Mutations at the interface of a minibinder and an HD domain protein

The target is an HD domain-containing protein from Bacteroidales.

Target sequence: MDKAKVMSQAEAEVMPVIMTFYEPGTPLTELLLTHSRLVAEKALDCMERHPELDLDAVEVARAALLHDIGIIRTDAKGIHCYGTEPYIRHGILGRAMLEEKGLQQEAMVCERHTGAGISAEEIEMAQMPLPVRDMLPQTMLEKLICYADKFYSKSGDPSKEKSPERIRTSLSRFGSASIERFDALRRLFG

Starting minibinder sequence: GIEDYFSEEEIRGNNALRYMKMFSEASERDGPEDDLDEDQMAMFQLFYALFGDKFLKIFKRYIR

Co-folded model of the target and the binder:
């Protein structure tokens, strides 16, 4: 696949949506685009290594580029987000923003990408400020974006790719279910 | 750690406290990292909302 051509096409298609909510040239917009491009590139690399995946490359890149669109609504000053919502809500906020634009597939990627997914049980147990329902990746597209997203943080050095071992260490803070879900994703895309 | 502020019975009887204990123990094993990622910050926002000053005492080195 020609990744540069795929990325160029996906960006042309989603940039108008992003710029509905984001101002060009701000630190937040630069961070969002840097992170989402790295996630998109990672997802496309996974597809090249796994030709059995029946996914459309432009659709994958679009979903990756849009997956964090909700962060602008959250209170995460260390990543230039000055909204009022708890950061953990960025997935459901992104879902709502993209549903408003008629982008249903991409909206579900937003909701289901946080962590290695988040179960209804985990939300209820920790009293997370989220609707009590499963937010677990279901489609192959949702699973791929959730997987690729784990390799890059918006904090620290956003361009540094994490090792799978580092990802598992980070996920251990949230319990064994998160690690098991990541390991399953790793079996698909690793 | 969390046991300085909550009894074992309190922890067993509250799912959010059990989750915070698990999170705290994992975070202490990892030690200070160069980067607390945004997912960890989200959990700190949650625990601060639930437990206030007791959370700050337990996790003060991770608050920025």
């Amino acid at each position: 696949m020609d990744k540069a051509k795929v990325m160029s096409q996906a960006e042309a298609e989603v940039m108008p949506v992003i710029m509905t909510f984001y101002e060009p040239g701000t630190p937040l917009t630069e961070l969002l685009l840097t992170h989402s491009r790295l996630v998109a590139e990672k997802a496309l690399d996974c597809m090249e290594r796994h030709p059995e995946l029946d996914l459309d490359a432009v659709e994958v890149a679009r979903a990756a580029l849009l997956h964090d669109i909700g962060i602008i609504r959250t209170d995460a000053k260390g990543i230039h987000c000055y909204g009022t919502e708890p950061y953990i809500r960025h997935g459901i906020l992104g879902r709502a923003m993209l549903e408003e634009k008629g982008l249903q597939q991409e909206a579900m990627v937003c909701e289901r990408h946080t962590g290695a997914g988040i179960s209804a049980e985990e939300i209820e147990m920790a009293q997370m400020p989220l609707p009590v329902r499963d937010m677990l990746p279901q489609t192959m597209l949702e699973k791929l974006i959730c997987y690729a997203d784990k390799f890059y943080s918006k904090s620290g050095d956003p361009s540094k790719e994490k090792s799978p071992e580092r990802i598992r260490t980070s996920l251990s803070r949230f319990g064994s279910a998160s690690i098991e879900r990541f390991d399953a994703l790793r079996r698909l895309f690793g | 750690g969390i046991e300085d502020y909550f009894s074992e019975e309190e922890i067993r009887g509250n799912n959010a406290l059990r989750y915070m204990k698990m999170f705290s123990e994992a975070s202490e094993r990892d030690g200070p990292e160069d980067d607390l990622d945004e997912d960890q910050m989200a959990m700190f926002q949650l625990f601060y909302a639930l437990f206030g000053d007791k959370f700050l005492k337990i996790f003060k080195r991770y608050i920025r």

All structures and effects on binding described here are computed rather than measured.

1. The first variant makes the binder mutations F23L, E38Q and D39E. F23, in helix 2, rests against target R173 and F174. In helix 3, E38 forms a salt bridge with target K154 and hydrogen bonds with S153 and S155, while D39 only grazes the target. The variant is a far poorer predicted binder than the start and has no reliable bound pose. Losing the aromatic ring or the charge could be responsible, but the effects cannot be separated.

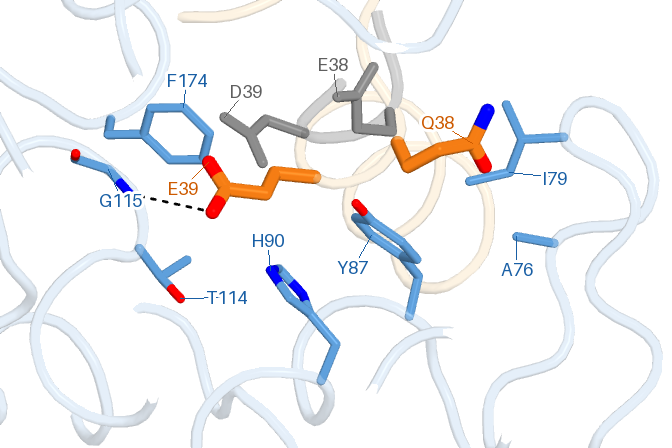
Binder mutations E38Q and D39E are shown near target Y87, H90 and F174, with old side chains gray, new ones orange and target residues blue. Dashes in these pictures mark polar contacts in a single prediction; the text counts only contacts that most of the models share.

2. D30I replaces a helix 2 aspartate that forms a salt bridge with target R173. The mutation is predicted to boost binding and is carried forward. I30 still lies against R173 and also reaches target T169, which suggests that covering the nonpolar parts of these side chains is worth more here than pairing charges.

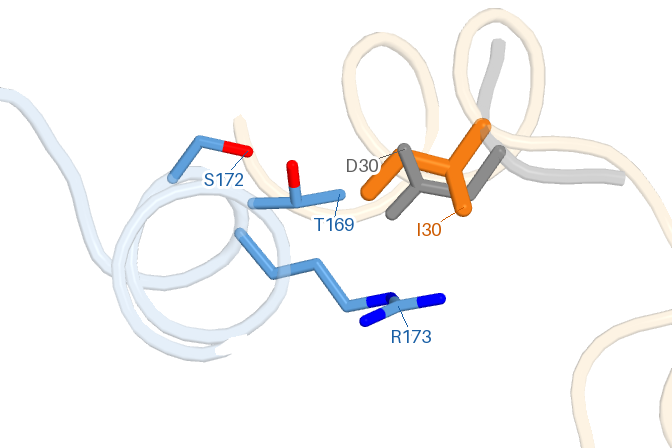
Binder mutation D30I is shown beside target T169, S172 and R173.

3. E38W, M43V and L50H alter helix 3, where E38 bonds to the target's S153–S155 loop, M43 touches target F174, and L50 meets target Q127. Together they are predicted to diminish binding relative to the best design so far, and are dropped. W38 lies against target A76, I79 and Y87, V43 still meets F174, and H50 hardly reaches Q127. The likeliest cost is the glutamate's polar network, which tryptophan cannot reproduce.

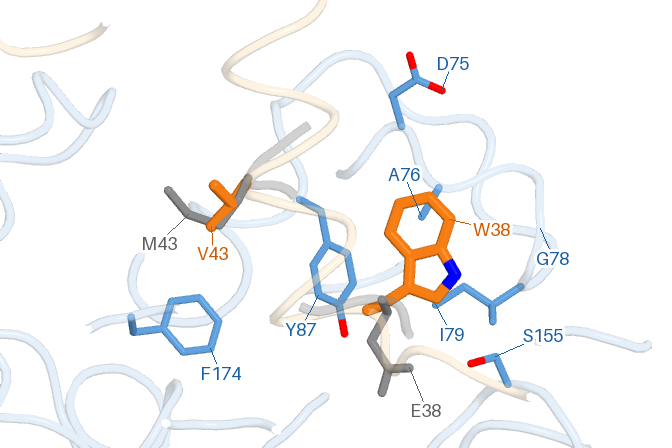
Binder mutations E38W and M43V are shown with target A76, I79, Y87, S155 and F174.

4. F23D, I30N and Q40D change three binder residues that touch target R173, two of which, F23 and Q40, also touch F174. The combination is predicted to be severely damaging and is set aside. No dependable complex emerges, suggesting that acidic groups near the arginine cannot substitute for nonpolar packing around it.

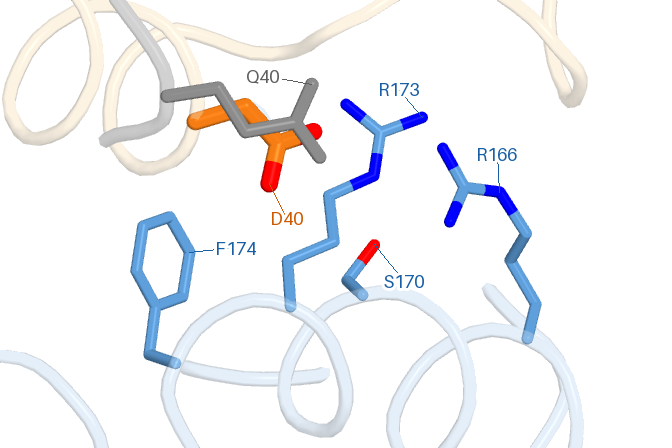
Binder mutation Q40D is shown among target R166, S170, R173 and F174.

5. The next variant carries S27D, L36K and L50S. S27 in helix 2 hydrogen-bonds to target R173, L36 in the following loop brushes target S155, and L50 rests on target Q127. The set is predicted to destabilize the complex and is not kept. D27 gains a salt bridge to R173, and K36 makes backbone hydrogen bonds with target S153 and S155. However, S50 loses steady contact, binder Y19 leaves target F174, and binder E38 loses its bond to the S155 backbone. These losses may outweigh the added polar contacts.

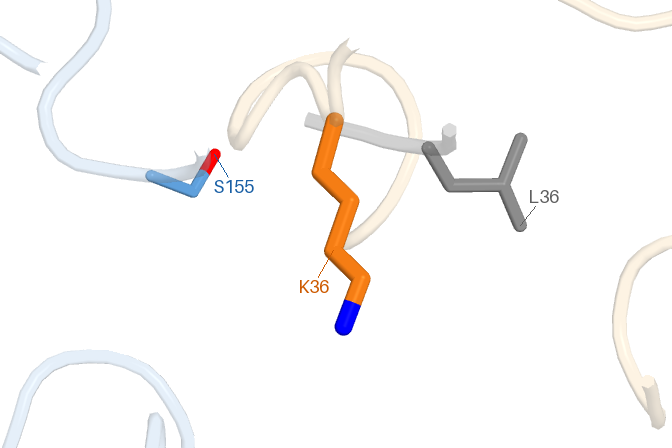
Binder mutation L36K is shown next to target S155.

6. N15S shortens a helix 2 residue that sits against target M125. It is predicted to boost binding greatly and joins D30I in the best design so far. S15 keeps the contact and adds a hydrogen bond to the M125 backbone, although binder Y19 loses its contact with target F174. The shorter side chain probably places its hydroxyl at a bonding distance that the amide could not adopt.

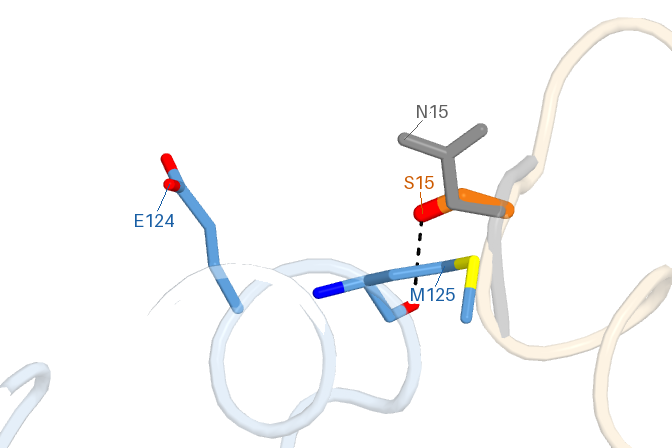
Binder mutation N15S is shown with target E124 and M125.

7. D34M and D35P in the binder loop are combined with L46V in helix 3. D34 forms a salt bridge with target R166, D35 skims the same arginine, and L46 lies on target A126 and M128. The changes are predicted to be tolerated, with no clear gain, and are not adopted. M34 spreads across target R166, T169 and S170 and makes a backbone hydrogen bond with R173, while V46 shifts to target I88 and P129. The new contacts may simply balance those given up.

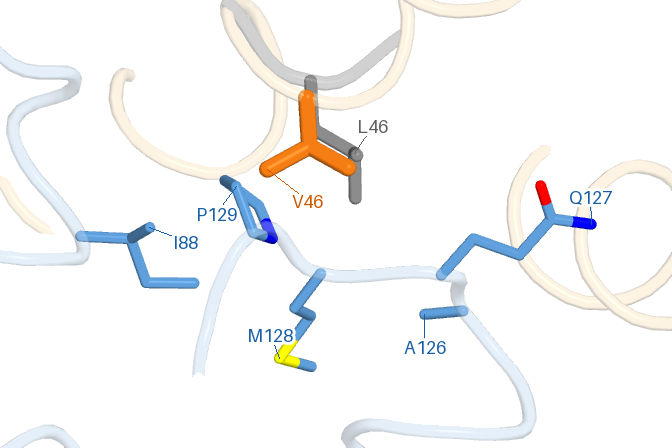
Binder mutation L46V is shown with target I88, A126, M128 and P129.

8. S27P, E33K and L50F replace a serine that now only grazes target R173, a loop glutamate that forms a salt bridge with it, and the leucine on target Q127. This variant is predicted to diminish binding sharply and is discarded. It cannot be placed on the target with confidence. Proline may disrupt helix 2, lysine may repel R173, and phenylalanine may crowd Q127.

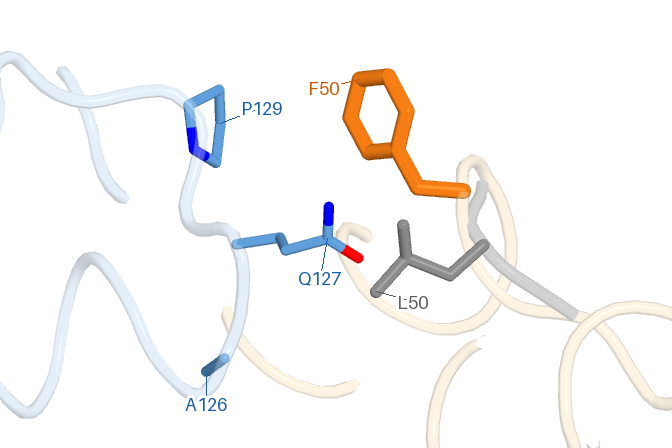
Binder mutation L50F is shown near target A126, Q127 and P129.

9. F23Q, E33W and D34Y exchange the ring that lies on target R173 and F174 for an amide, and the loop acids paired with target R173 and R166 for aromatics. The result is a much poorer predicted binder and is not retained. No convincing pose is found. As in variants 1 and 4, removing binder F23 is a plausible cause, though other mutations accompany it each time.

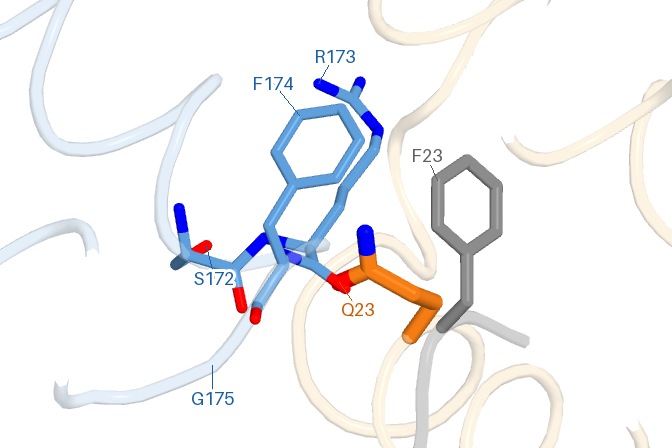
Binder mutation F23Q is overlaid on the earlier pose beside target R173, F174 and G175.

10. D34M alone removes the binder loop's salt bridge to target R166. It is predicted to be neutral, so the best design so far stands. Here M34 only brushes target R173. Its broader contacts in variant 7 may therefore depend on the neighboring proline.

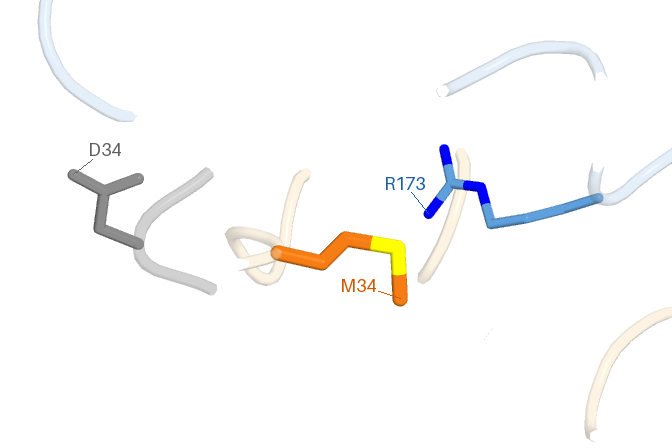
Binder mutation D34M is shown near target R173, with the old binder overlaid on the new pose.

11. D34M and D35P are combined with R61P in helix 4. D34 pairs with target R166 and D35 lightly touches it, whereas R61 has no steady target contact. The trio is predicted to be advantageous, and all three are carried forward. M34 again covers target R166, T169 and S170 and makes a backbone hydrogen bond with R173. Binder L36 settles against R173, and binder Q40 hydrogen-bonds to S170. P35 may shape the loop for this fit, but variant 7 makes most of the same contacts and P61 makes none, so contacts do not fully explain the gain.

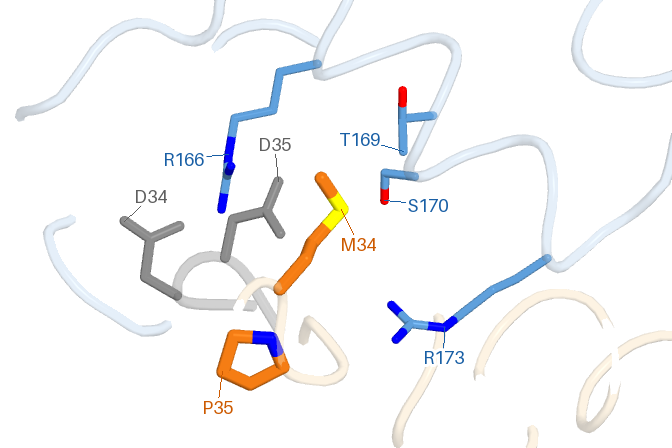
Binder mutations D34M and D35P are shown with target R166, T169, S170 and R173, with the old binder overlaid on the new pose.

12. D37N, E38D and L46V alter, respectively, a salt bridge to target K162, the network with target S153–S155, and packing against target A126–M128. They are predicted to destabilize the complex strongly and are left behind. The bound pose becomes uncertain. N37 lacks the charge to pair with K162, and D38 may be too short to reach all of the glutamate's partners.

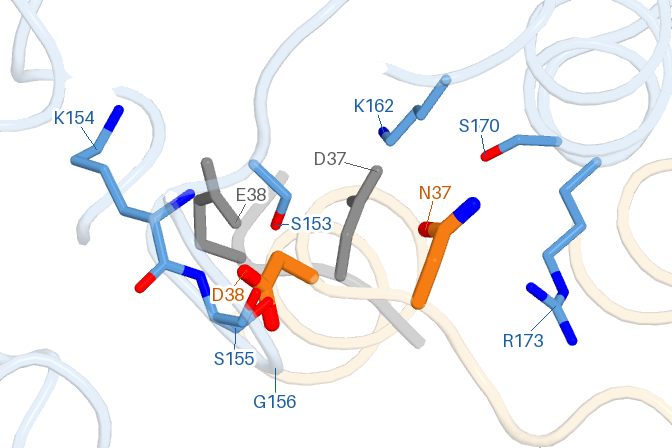
Binder mutations E38D and D37N are overlaid on the earlier pose near target S153, K154, S155 and K162.

13. L46V by itself trims the side chain that contacts target A126, Q127 and M128. It is predicted to be tolerated without clear benefit, and leucine stays. V46 finds alternative nonpolar partners in target I88 and P129, which probably compensate. This points to D37N, E38D or both as the main liability in variant 12.

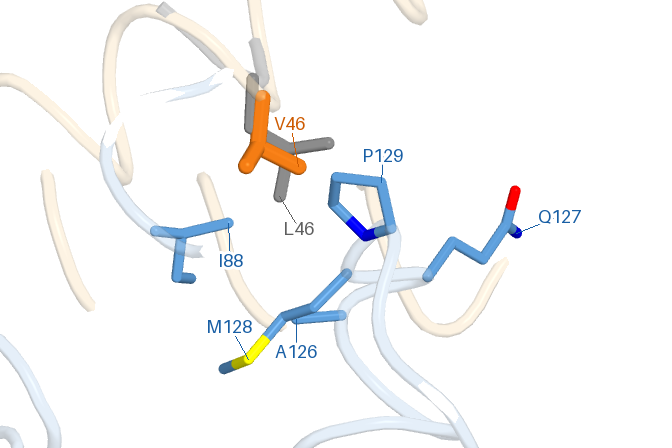
Binder mutation L46V is shown among target I88, A126, Q127, M128 and P129.

14. S27W, D37Y and D39Q replace a serine hydrogen-bonded to target R173, the aspartate paired with target K162, and an aspartate lying loosely near target Y87, H90 and F174. Predicted binding is greatly diminished, and none is kept. Without a trustworthy pose the cause is unclear, but crowding by tryptophan and loss of the K162 salt bridge are both candidates.

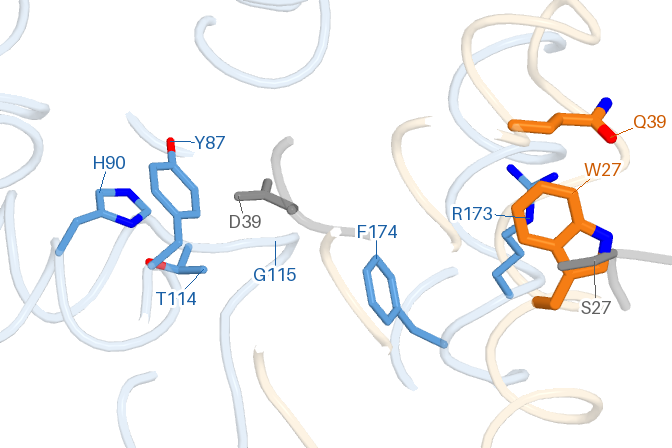
Binder mutations S27W and D39Q are overlaid on the earlier pose near target Y87, H90, R173 and F174.

15. E33Y, P35D and L46E change two loop residues in light contact with target R166 and R173, along with the leucine on target A126–M128. The variant is predicted to be highly damaging and is dropped. Y33 has no steady partner, and E46 rests on target P129. D35 gains a salt bridge to R166, but binder M34 loses its contacts with R166 and R173, and binder L36 leaves R173. Loosening the loop and placing a charge in a largely nonpolar site may both contribute.

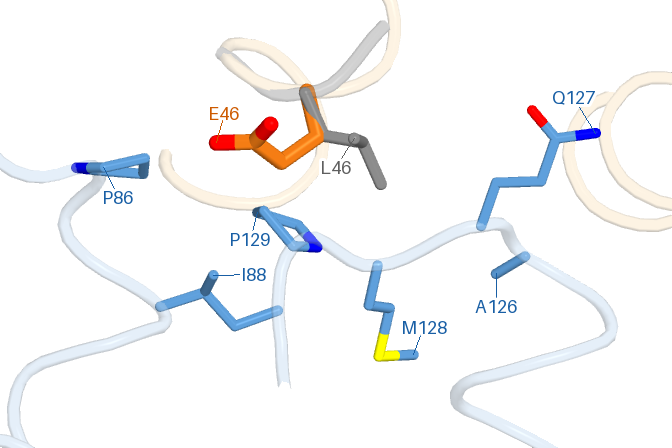
Binder mutation L46E is shown with target I88, A126, M128 and P129.

The best design overall is variant 11, a far better predicted binder than the start. It carries N15S, D30I, D34M, D35P and R61P.

Final sequence: GIEDYFSEEEIRGNSALRYMKMFSEASERIGPEMPLDEDQMAMFQLFYALFGDKFLKIFKPYIR

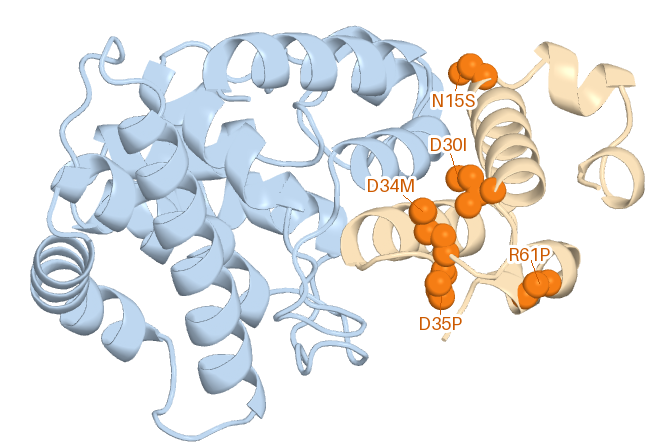
The final complex is shown with the target pale blue, the binder pale orange and the side chains that differ from the start as orange spheres.

The predictions favor a binder that covers the target helix from R166 to F174 with largely nonpolar side chains: F23, I30 and M43, with M34 and L36 from the loop. Of these, only isoleucine at 30 shows a benefit on its own. Methionine at 34 is neutral alone and accompanies a gain only with prolines at both 35 and 61. Along target M125–P129, the predictions favor serine at binder position 15, bonded to the target backbone, and accept leucine or valine at 46. Every variant that replaces binder L50 fares worse, though none isolates it.

Acidic side chains appear best placed at binder positions 37 and 38, with aspartate facing target K162 and glutamate reaching the S153–S155 loop. On the evidence of combined mutations, the predictions disfavor neutralizing or shortening these acids, removing the ring at 23, putting proline or tryptophan at 27, and introducing a charge at 46.